# Reshaping a minibinder against a DUF7768 domain-containing protein

The target is a DUF7768 domain-containing protein: MKPVIIESPFKASSKYSEEAHVEYAQRCMHDALLRGEAPYASHLLYTQPNVLDDSVPEERKLGIEAGFAWKHQAGVLTVFYTDCGWSQGMRMAHTYCIANNLPYEIRSLHA

The starting minibinder is: QKRRPFTKEEFREKARQALSVLDGDESEESKAAFDERLDRIYKRLPKVGAFEQMVDFWTFYEEEKNQ

Predicted structure:
């Protein structure tokens, strides 16, 4: 089973609430599981109570850096789900993959 | 793992790749003018690492776009 890192929006935007983005990320993980992949979505885990406080700048930075570390795992693929567009966090993760020559794929649930 | 800073030609390629995910308006600027803009940004980039250069690229690109 191939490990994949899910990239999708988290913070509310003008078009979608945080709750809508969480539900979307859950649907993306479901799609990956049906493909036979082992999905990991750090933006659903690190934002759980008592893990990291995203409103504290240093803790947000720590969560982002921890998420980046997973992208270096051998055999892992980063997967961008773009049905809600590209958030700033998604653009930064994409930039990270480009700068470090890490494999990635762009997907849509509306295939 | 920290990758060495980009050369100018590497930066041009990576910047174009990073920008490909935006709903950008590429019709208003020629490719030659765009490359010259990337060259101006490249001269301002820190010489610390590839990812750090791309972080600053986004900052400088948005500055020029808002002029």

All the structures and binding effects described here come from computation, and none has been measured in a laboratory.

## Binder helices 1 and 4

Round 1 takes the starting binder as its template, the design to beat, and puts glutamate in place of Gln17, isoleucine in place of Val21 and arginine in place of Phe51. On helix 1, Gln17 leans on target Ile98 and hydrogen-bonds to target Tyr104, while Val21 meets target Trp86 and His94. On helix 4, Phe51 nestles among target Phe68, Met92, Thr95, Tyr96 and Ala99. Predicted affinity for this variant goes down sharply. No reliable pose emerges. I suspect the arginine, which brings a charge to a largely nonpolar patch, though the swaps cannot be separated.

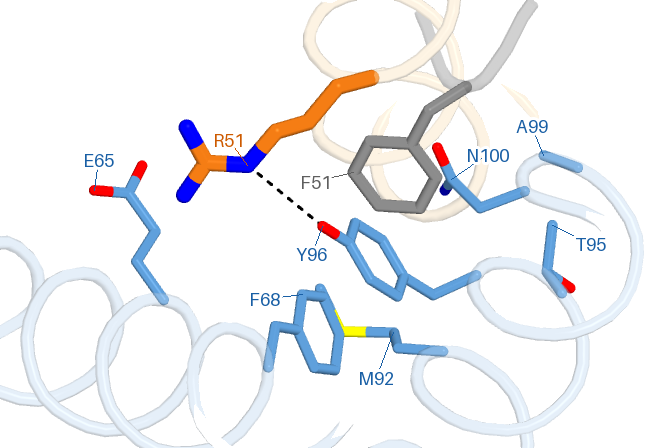
Arginine (orange) in place of binder Phe51 (gray), with target residues in blue, including Glu65, Phe68, Met92 and Tyr96. Only one of the repeated predictions is pictured each time, with dashes for its possible hydrogen bonds; some don't hold up in repeat predictions, and the text doesn't count them.

Round 2 tries threonine in place of Ala18, tryptophan in place of Phe51 and asparagine in place of Met54. Ala18, on helix 1, grazes target His94, Thr95 and Ile98, and Met54 joins Phe51 against target Thr95. The prediction classes this mutant as strongly affinity-reducing. Its placement is uncertain, but tryptophan may be too bulky for the phenylalanine's site, and asparagine offers little of methionine's greasy surface.

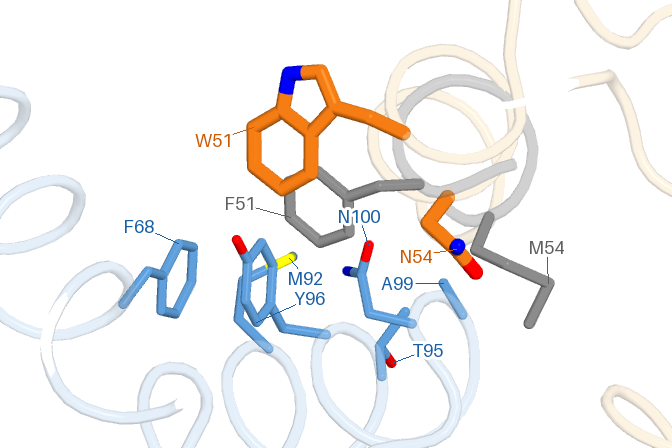
Tryptophan in place of Phe51 and asparagine in place of Met54, overlaid on the template's pose near target Phe68, Met92 and Thr95.

Round 3 puts leucine in place of Lys14 and phenylalanine in place of Val21, both on helix 1. Lys14 lies along target Ile98 and hydrogen-bonds to target Asn101, and Val21 sits by target Trp86. So, against the template, the variant is predicted to bind more weakly. There is no dependable geometry to inspect, although leucine cannot make lysine's hydrogen bond and phenylalanine could crowd the target's rings.

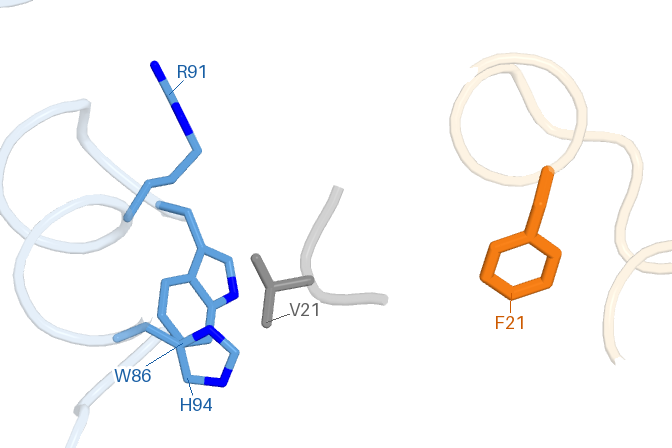
Phenylalanine in place of Val21, overlaid on the template's pose beside target Trp86, Arg91 and His94.

Round 4 combines leucine in place of Phe6, tryptophan in place of Phe51 and glutamate in place of Met54. Phe6 reaches from a loop to target Ala99, and the other two share target Thr95. The short version from the prediction: likely much worse binding. The complex is again poorly defined. As in round 2, a larger ring comes with a polar residue at binder position 54, and either could spoil the fit.

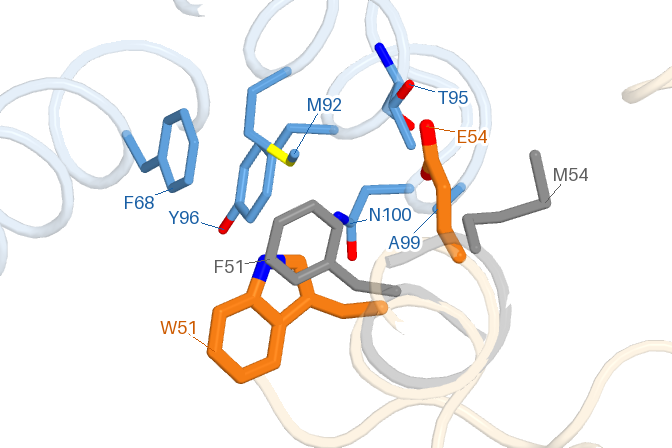
Tryptophan in place of Phe51 and glutamate in place of Met54, overlaid on the template's pose near target Phe68, Thr95 and Ala99.

## Around target Ile98, Ala99 and Tyr104

Round 5 puts glutamate in place of Gln17, the partner of target Ile98 and Tyr104, and proline in place of Ala50, a helix 4 residue that only brushes target Ala99. In silico, affinity improves greatly over the template, and both swaps are carried forward.

Glu17 keeps the glutamine's contacts and now rests against target Tyr104 as well as hydrogen-bonding to it. Pro50 settles onto target Ala99, while binder Phe6 lets go of it. A carboxylate is a good acceptor for a tyrosine hydroxyl, and proline offers a rigid nonpolar ring, so either swap could be responsible. Glutamate is evidently acceptable here, which suggests that round 1 suffered from its other swaps.

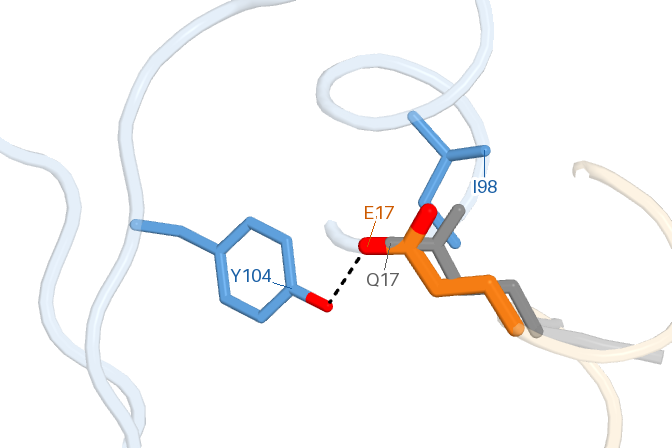
Glutamate in place of Gln17, with target Ile98 and Tyr104.

Round 6 brings lysine in place of Arg3, arginine in place of Lys14 and tyrosine in place of Trp58. Each old residue hydrogen-bonds to the target: Arg3 from a loop to the backbone of Ala99, Lys14 to Asn101 and the backbone of Ile98, and Trp58 from helix 4 to Thr95. In the model, the combination appears to impair binding severely.

Lys3 merely skims target Asn100. Arg14 keeps the backbone bond but touches target Asn101 without bonding to it, and Tyr58 likewise only rests on target Thr95. Binder Phe6 and Met54 gain contact with target Ala99, apparently too little compensation. These conservative swaps probably put their donors at the wrong distance or angle.

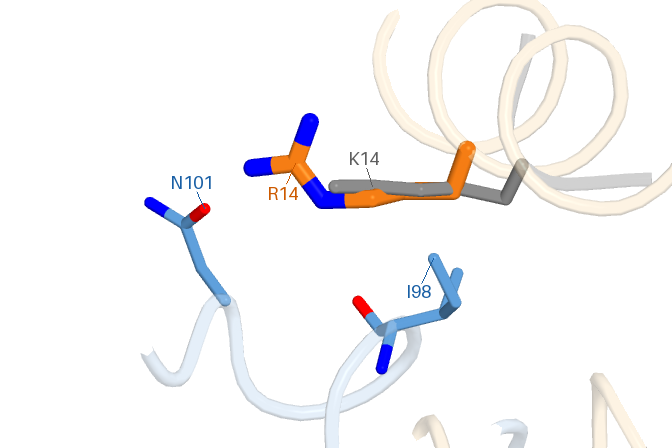
Arginine in place of Lys14, with target Ile98 and Asn101.

Round 7 has alanine in place of Glu17 and phenylalanine in place of Trp58, which hydrogen-bond to target Tyr104 and Thr95 respectively. Predicted affinity falls steeply. The variant finds no convincing pose, plausibly because neither new side chain can form a hydrogen bond.

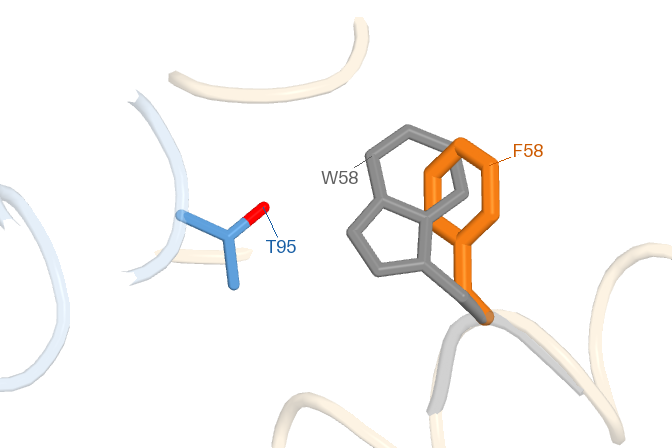
Phenylalanine in place of Trp58, overlaid on the template's pose beside target Thr95.

Round 8 tries arginine in place of Lys14, lysine in place of Val21 and isoleucine in place of Val55. Lys14 holds target Ile98 and Asn101, Val21 meets target Trp86 and His94, and Val55 on helix 4 just reaches target Met92. The computed verdict on this mutant is strongly affinity-reducing. Without a trustworthy structure, I can only guess that a long, charged lysine suits those rings less well than valine, and that arginine again serves target Asn101 poorly.

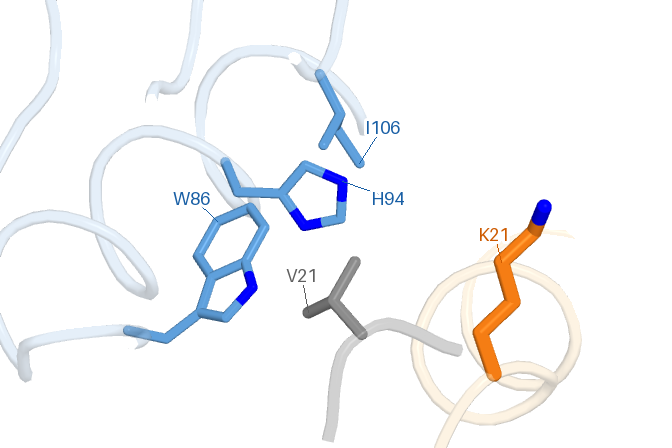
Lysine in place of Val21, overlaid on the template's pose near target Trp86, His94 and Ile106.

Round 9 sets tyrosine in place of Glu17, which faces target Ile98 and Tyr104, and tryptophan in place of Val21, which faces target Trp86 and His94. Compared with the template, then, the variant is expected to bind far more weakly. Its contacts cannot be read with confidence, but two large rings a turn apart might hold helix 1 away from the surface.

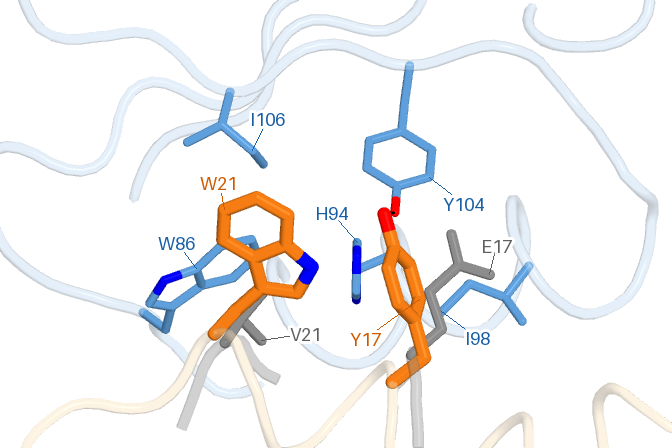
Tryptophan in place of Val21 and tyrosine in place of Glu17, with target Trp86, His94, Ile98 and Tyr104.

## Helix 4 and the surface around target Thr95

Round 10 puts proline in place of Gly24, which sits in helix 2 without lasting target contact, and leucine in place of Met54, which lies against target Thr95. In short, the model says likely better binding, and this variant becomes the template. Leu54 keeps target Thr95 and adds target Ile98 and Ala99, so its branched side chain seems to fit this face of the target helix well. Pro24 stays out of the interface, but it could contribute by stiffening the binder.

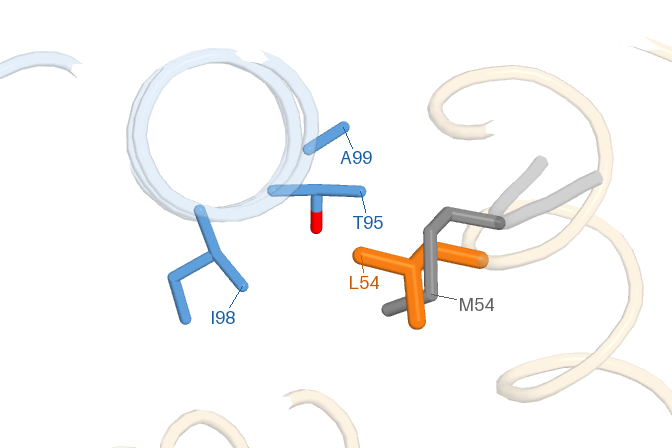
Leucine in place of Met54, with target Thr95, Ile98 and Ala99.

Round 11 uses leucine in place of both Glu17, the partner of target Tyr104, and Phe51, which fills the patch around target Phe68 and Tyr96. Computed affinity declines markedly relative to the template.

The binder shifts. Leu17 retains only target Ile98. Leu51 keeps target Phe68 and Met92 but trades target Thr95, Tyr96 and Ala99 for Lys61 and Ile64, and binder Leu54 loses target Ile98 and Ala99. New contacts from binder Phe6, Lys14 and Leu22 do not make up for this. The hydrogen bond and the flat ring may together set the binder's register.

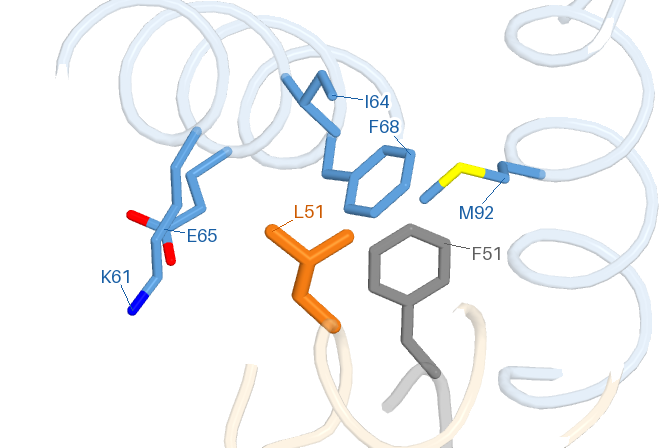
Leucine in place of Phe51, with the old binder overlaid on the new pose near target Lys61, Ile64, Phe68 and Met92.

Round 12 pairs glutamate in place of Arg3, now only grazing target Asn100, with tryptophan in place of Phe51, in the patch around target Phe68. The pair appears to impair modelled binding badly.

Glu3 makes no stable contact. Trp51 lies against target Lys61, Ile64, Glu65 and Met92, having left most of the phenylalanine's site. The binder gains the same side contacts as in round 11, but its Glu17 loses the bond to target Tyr104 and its Leu54 again slips off target Ile98 and Ala99. The larger ring probably fits poorly, although the charge reversal may also cost something.

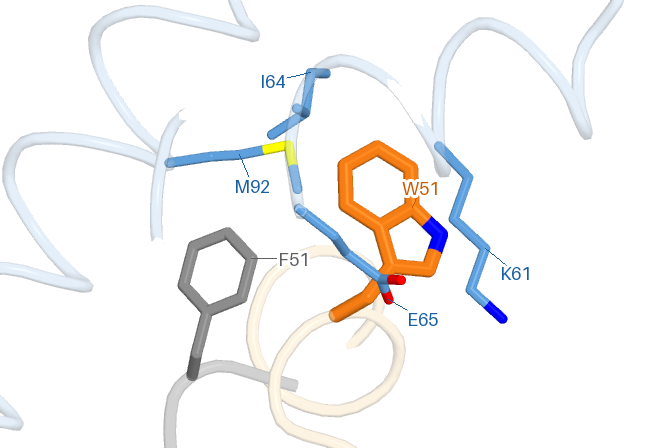
Tryptophan in place of Phe51, with the old binder overlaid on the new pose near target Lys61, Ile64, Glu65 and Met92.

Round 13 introduces leucine in place of Val21, next to target Trp86 and His94, and methionine in place of both Phe51 and Val55, which share target Met92. Predicted affinity goes down a long way. No pose is well supported. Since all three swaps remain hydrophobic, I infer that shape matters as well as greasiness.

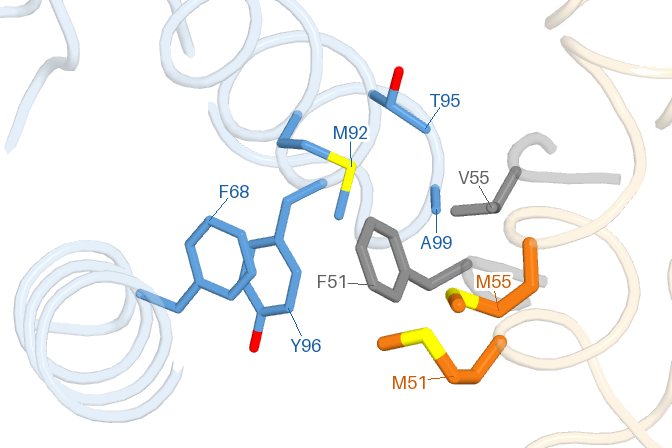
Methionine in place of Phe51 and Val55, overlaid on the template's pose near target Phe68, Met92 and Tyr96.

Round 14 puts alanine in place of both Glu17 and Val21, and tyrosine in place of Leu54. The first two reach target Tyr104 and Trp86 respectively, while Leu54 covers target Thr95, Ile98 and Ala99. By prediction, this mutant belongs among the strongly affinity-reducing ones. Its docking is unresolved, but trimming helix 1 while enlarging helix 4 could leave gaps on one side and crowding on the other.

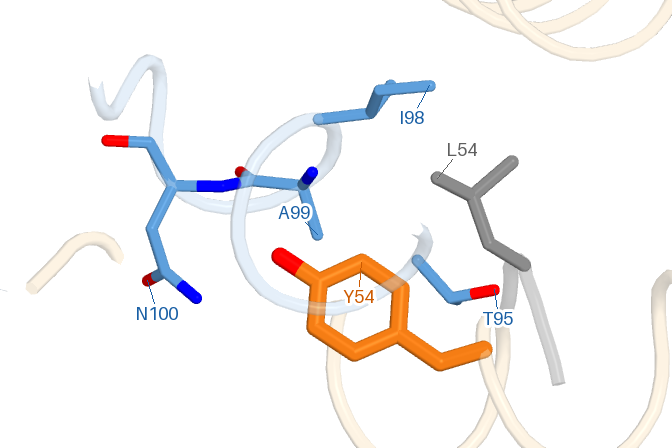
Tyrosine in place of Leu54, overlaid on the template's pose near target Thr95, Ile98 and Ala99.

## The rim and the scaffold behind it

Round 15 has asparagine in place of Lys2 in the N-terminal loop, with leucine in place of Phe34 and lysine in place of Glu36 on helix 3. None of the old residues touches the target consistently. So, versus the template, the variant is predicted to bind more tightly, and all three swaps are kept. Asn2 brushes target Asn100 and Asn101, while the others stay clear. Such light contact does not explain the gain, which may arise within the binder's own fold.

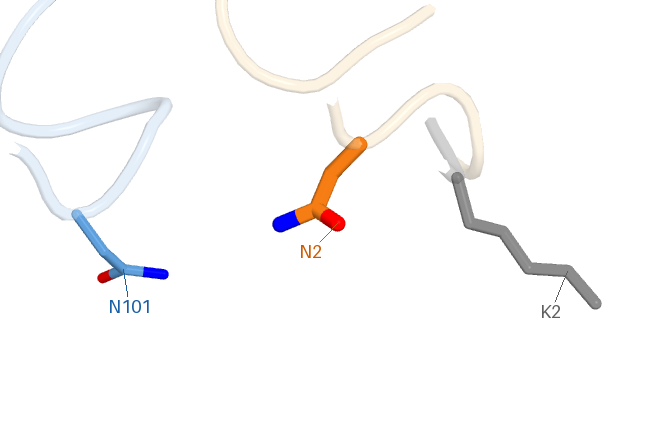
Asparagine in place of Lys2, with target Asn101.

Round 16 tries methionine in place of Arg37 on helix 3 and leucine in place of Phe60 on helix 4, neither of which has a regular partner on the target. The prediction in brief: likely much worse binding. The new residues also stay off the target, and binder Val55 gains contact with target Met92, so the interface offers no explanation. Support within the binder may have weakened.

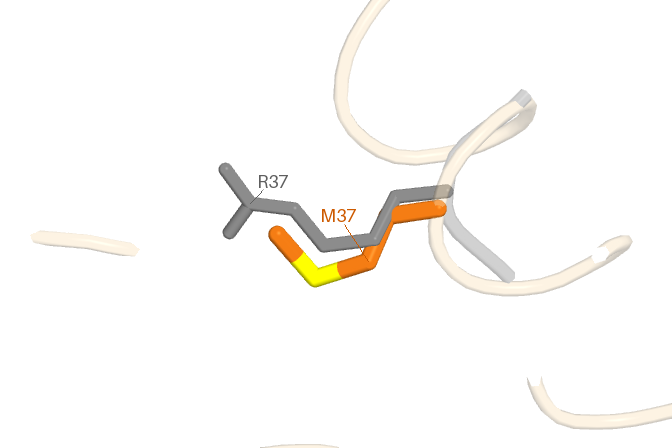
Methionine in place of Arg37, with the old binder overlaid on the new pose and no target residue near enough to draw.

Round 17 repeats methionine in place of Arg37, now with proline in place of Lys47 in a loop and methionine in place of Phe57 on helix 4. All three lack persistent target contacts. In silico, affinity is about on par with the template, which is retained. The new residues remain outside the interface, while binder Val21 picks up target Arg91 and binder Leu22 loses target Trp86. This points toward the loss of Phe60 as the trouble in round 16, although the accompanying swaps could mask a cost at position 37.

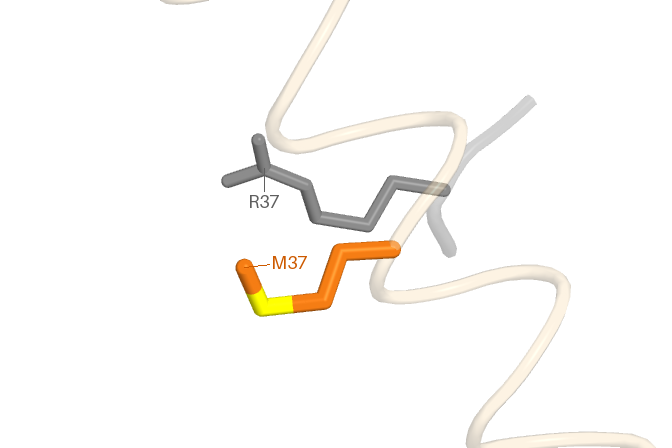
Methionine in place of Arg37, with no target residue close enough to show.

Round 18 puts serine in place of Glu13 on helix 1 and methionine in place of Lys65 on helix 4, neither of them steadily engaged with the target. The swaps appear to have essentially no effect on predicted binding, and the template stands. Neither new residue finds a target partner. Binder Lys14 gains a bond to the backbone of target Ile98, binder Val21 and Trp58 reach target Arg91, and binder Leu22 leaves target Trp86. These adjustments may be minor or may cancel out.

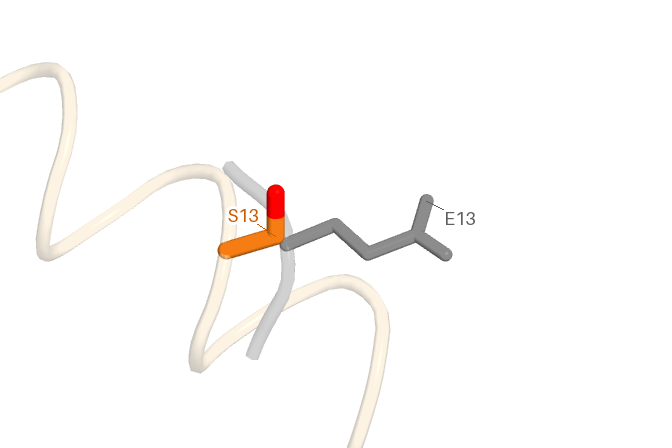
Serine in place of Glu13, with no target residue close enough to show.

## The interface as a whole

The best design overall is the one from round 15: QNRRPFTKEEFREKAREALSVLDPDESEESKAALDKRLDRIYKRLPKVGPFEQLVDFWTFYEEEKNQ

It carries Asn2, Glu17, Pro24, Leu34, Lys36, Pro50 and Leu54. It is predicted to bind far better than the starting design, and its interface is modelled with confidence.

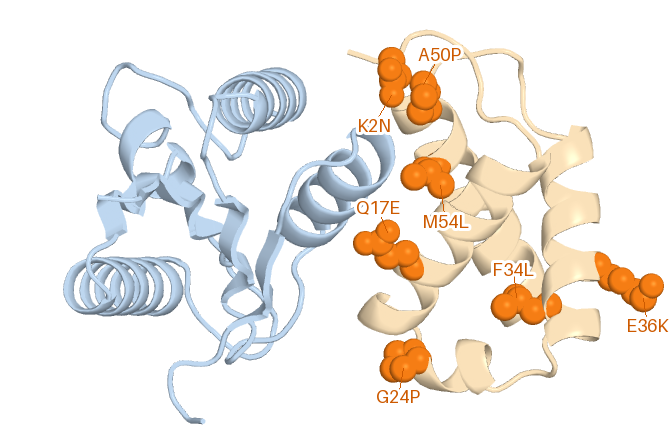
The whole final complex, with the target pale blue, the binder pale orange and the side chains that differ from the start as orange spheres.

The predictions favor a binder that lays two helices against the target's helical surface around Thr95, Ile98 and Ala99. On binder helix 4, they favor phenylalanine at position 51 for the patch formed by target Phe68, Met92, Thr95, Tyr96 and Ala99. Beside it they favor proline at 50 and leucine at 54 for close nonpolar contact, and tryptophan at 58 to hydrogen-bond to target Thr95. On helix 1, they favor lysine at 14 for target Ile98 and Asn101, glutamate at 17 for target Tyr104, and compact valine at 21, alongside leucine at 22, for target Trp86 and His94.

The predictions disfavor variants that replace binder Phe51, even with another hydrophobic residue, that resize or charge position 21, that put a polar or bulky residue at 54, or that disturb the hydrogen bonds from 14, 17 and 58. Binder Phe60 may also be worth keeping despite its lack of steady target contact. Every round changes several residues at once, so each preference for a single position remains an inference.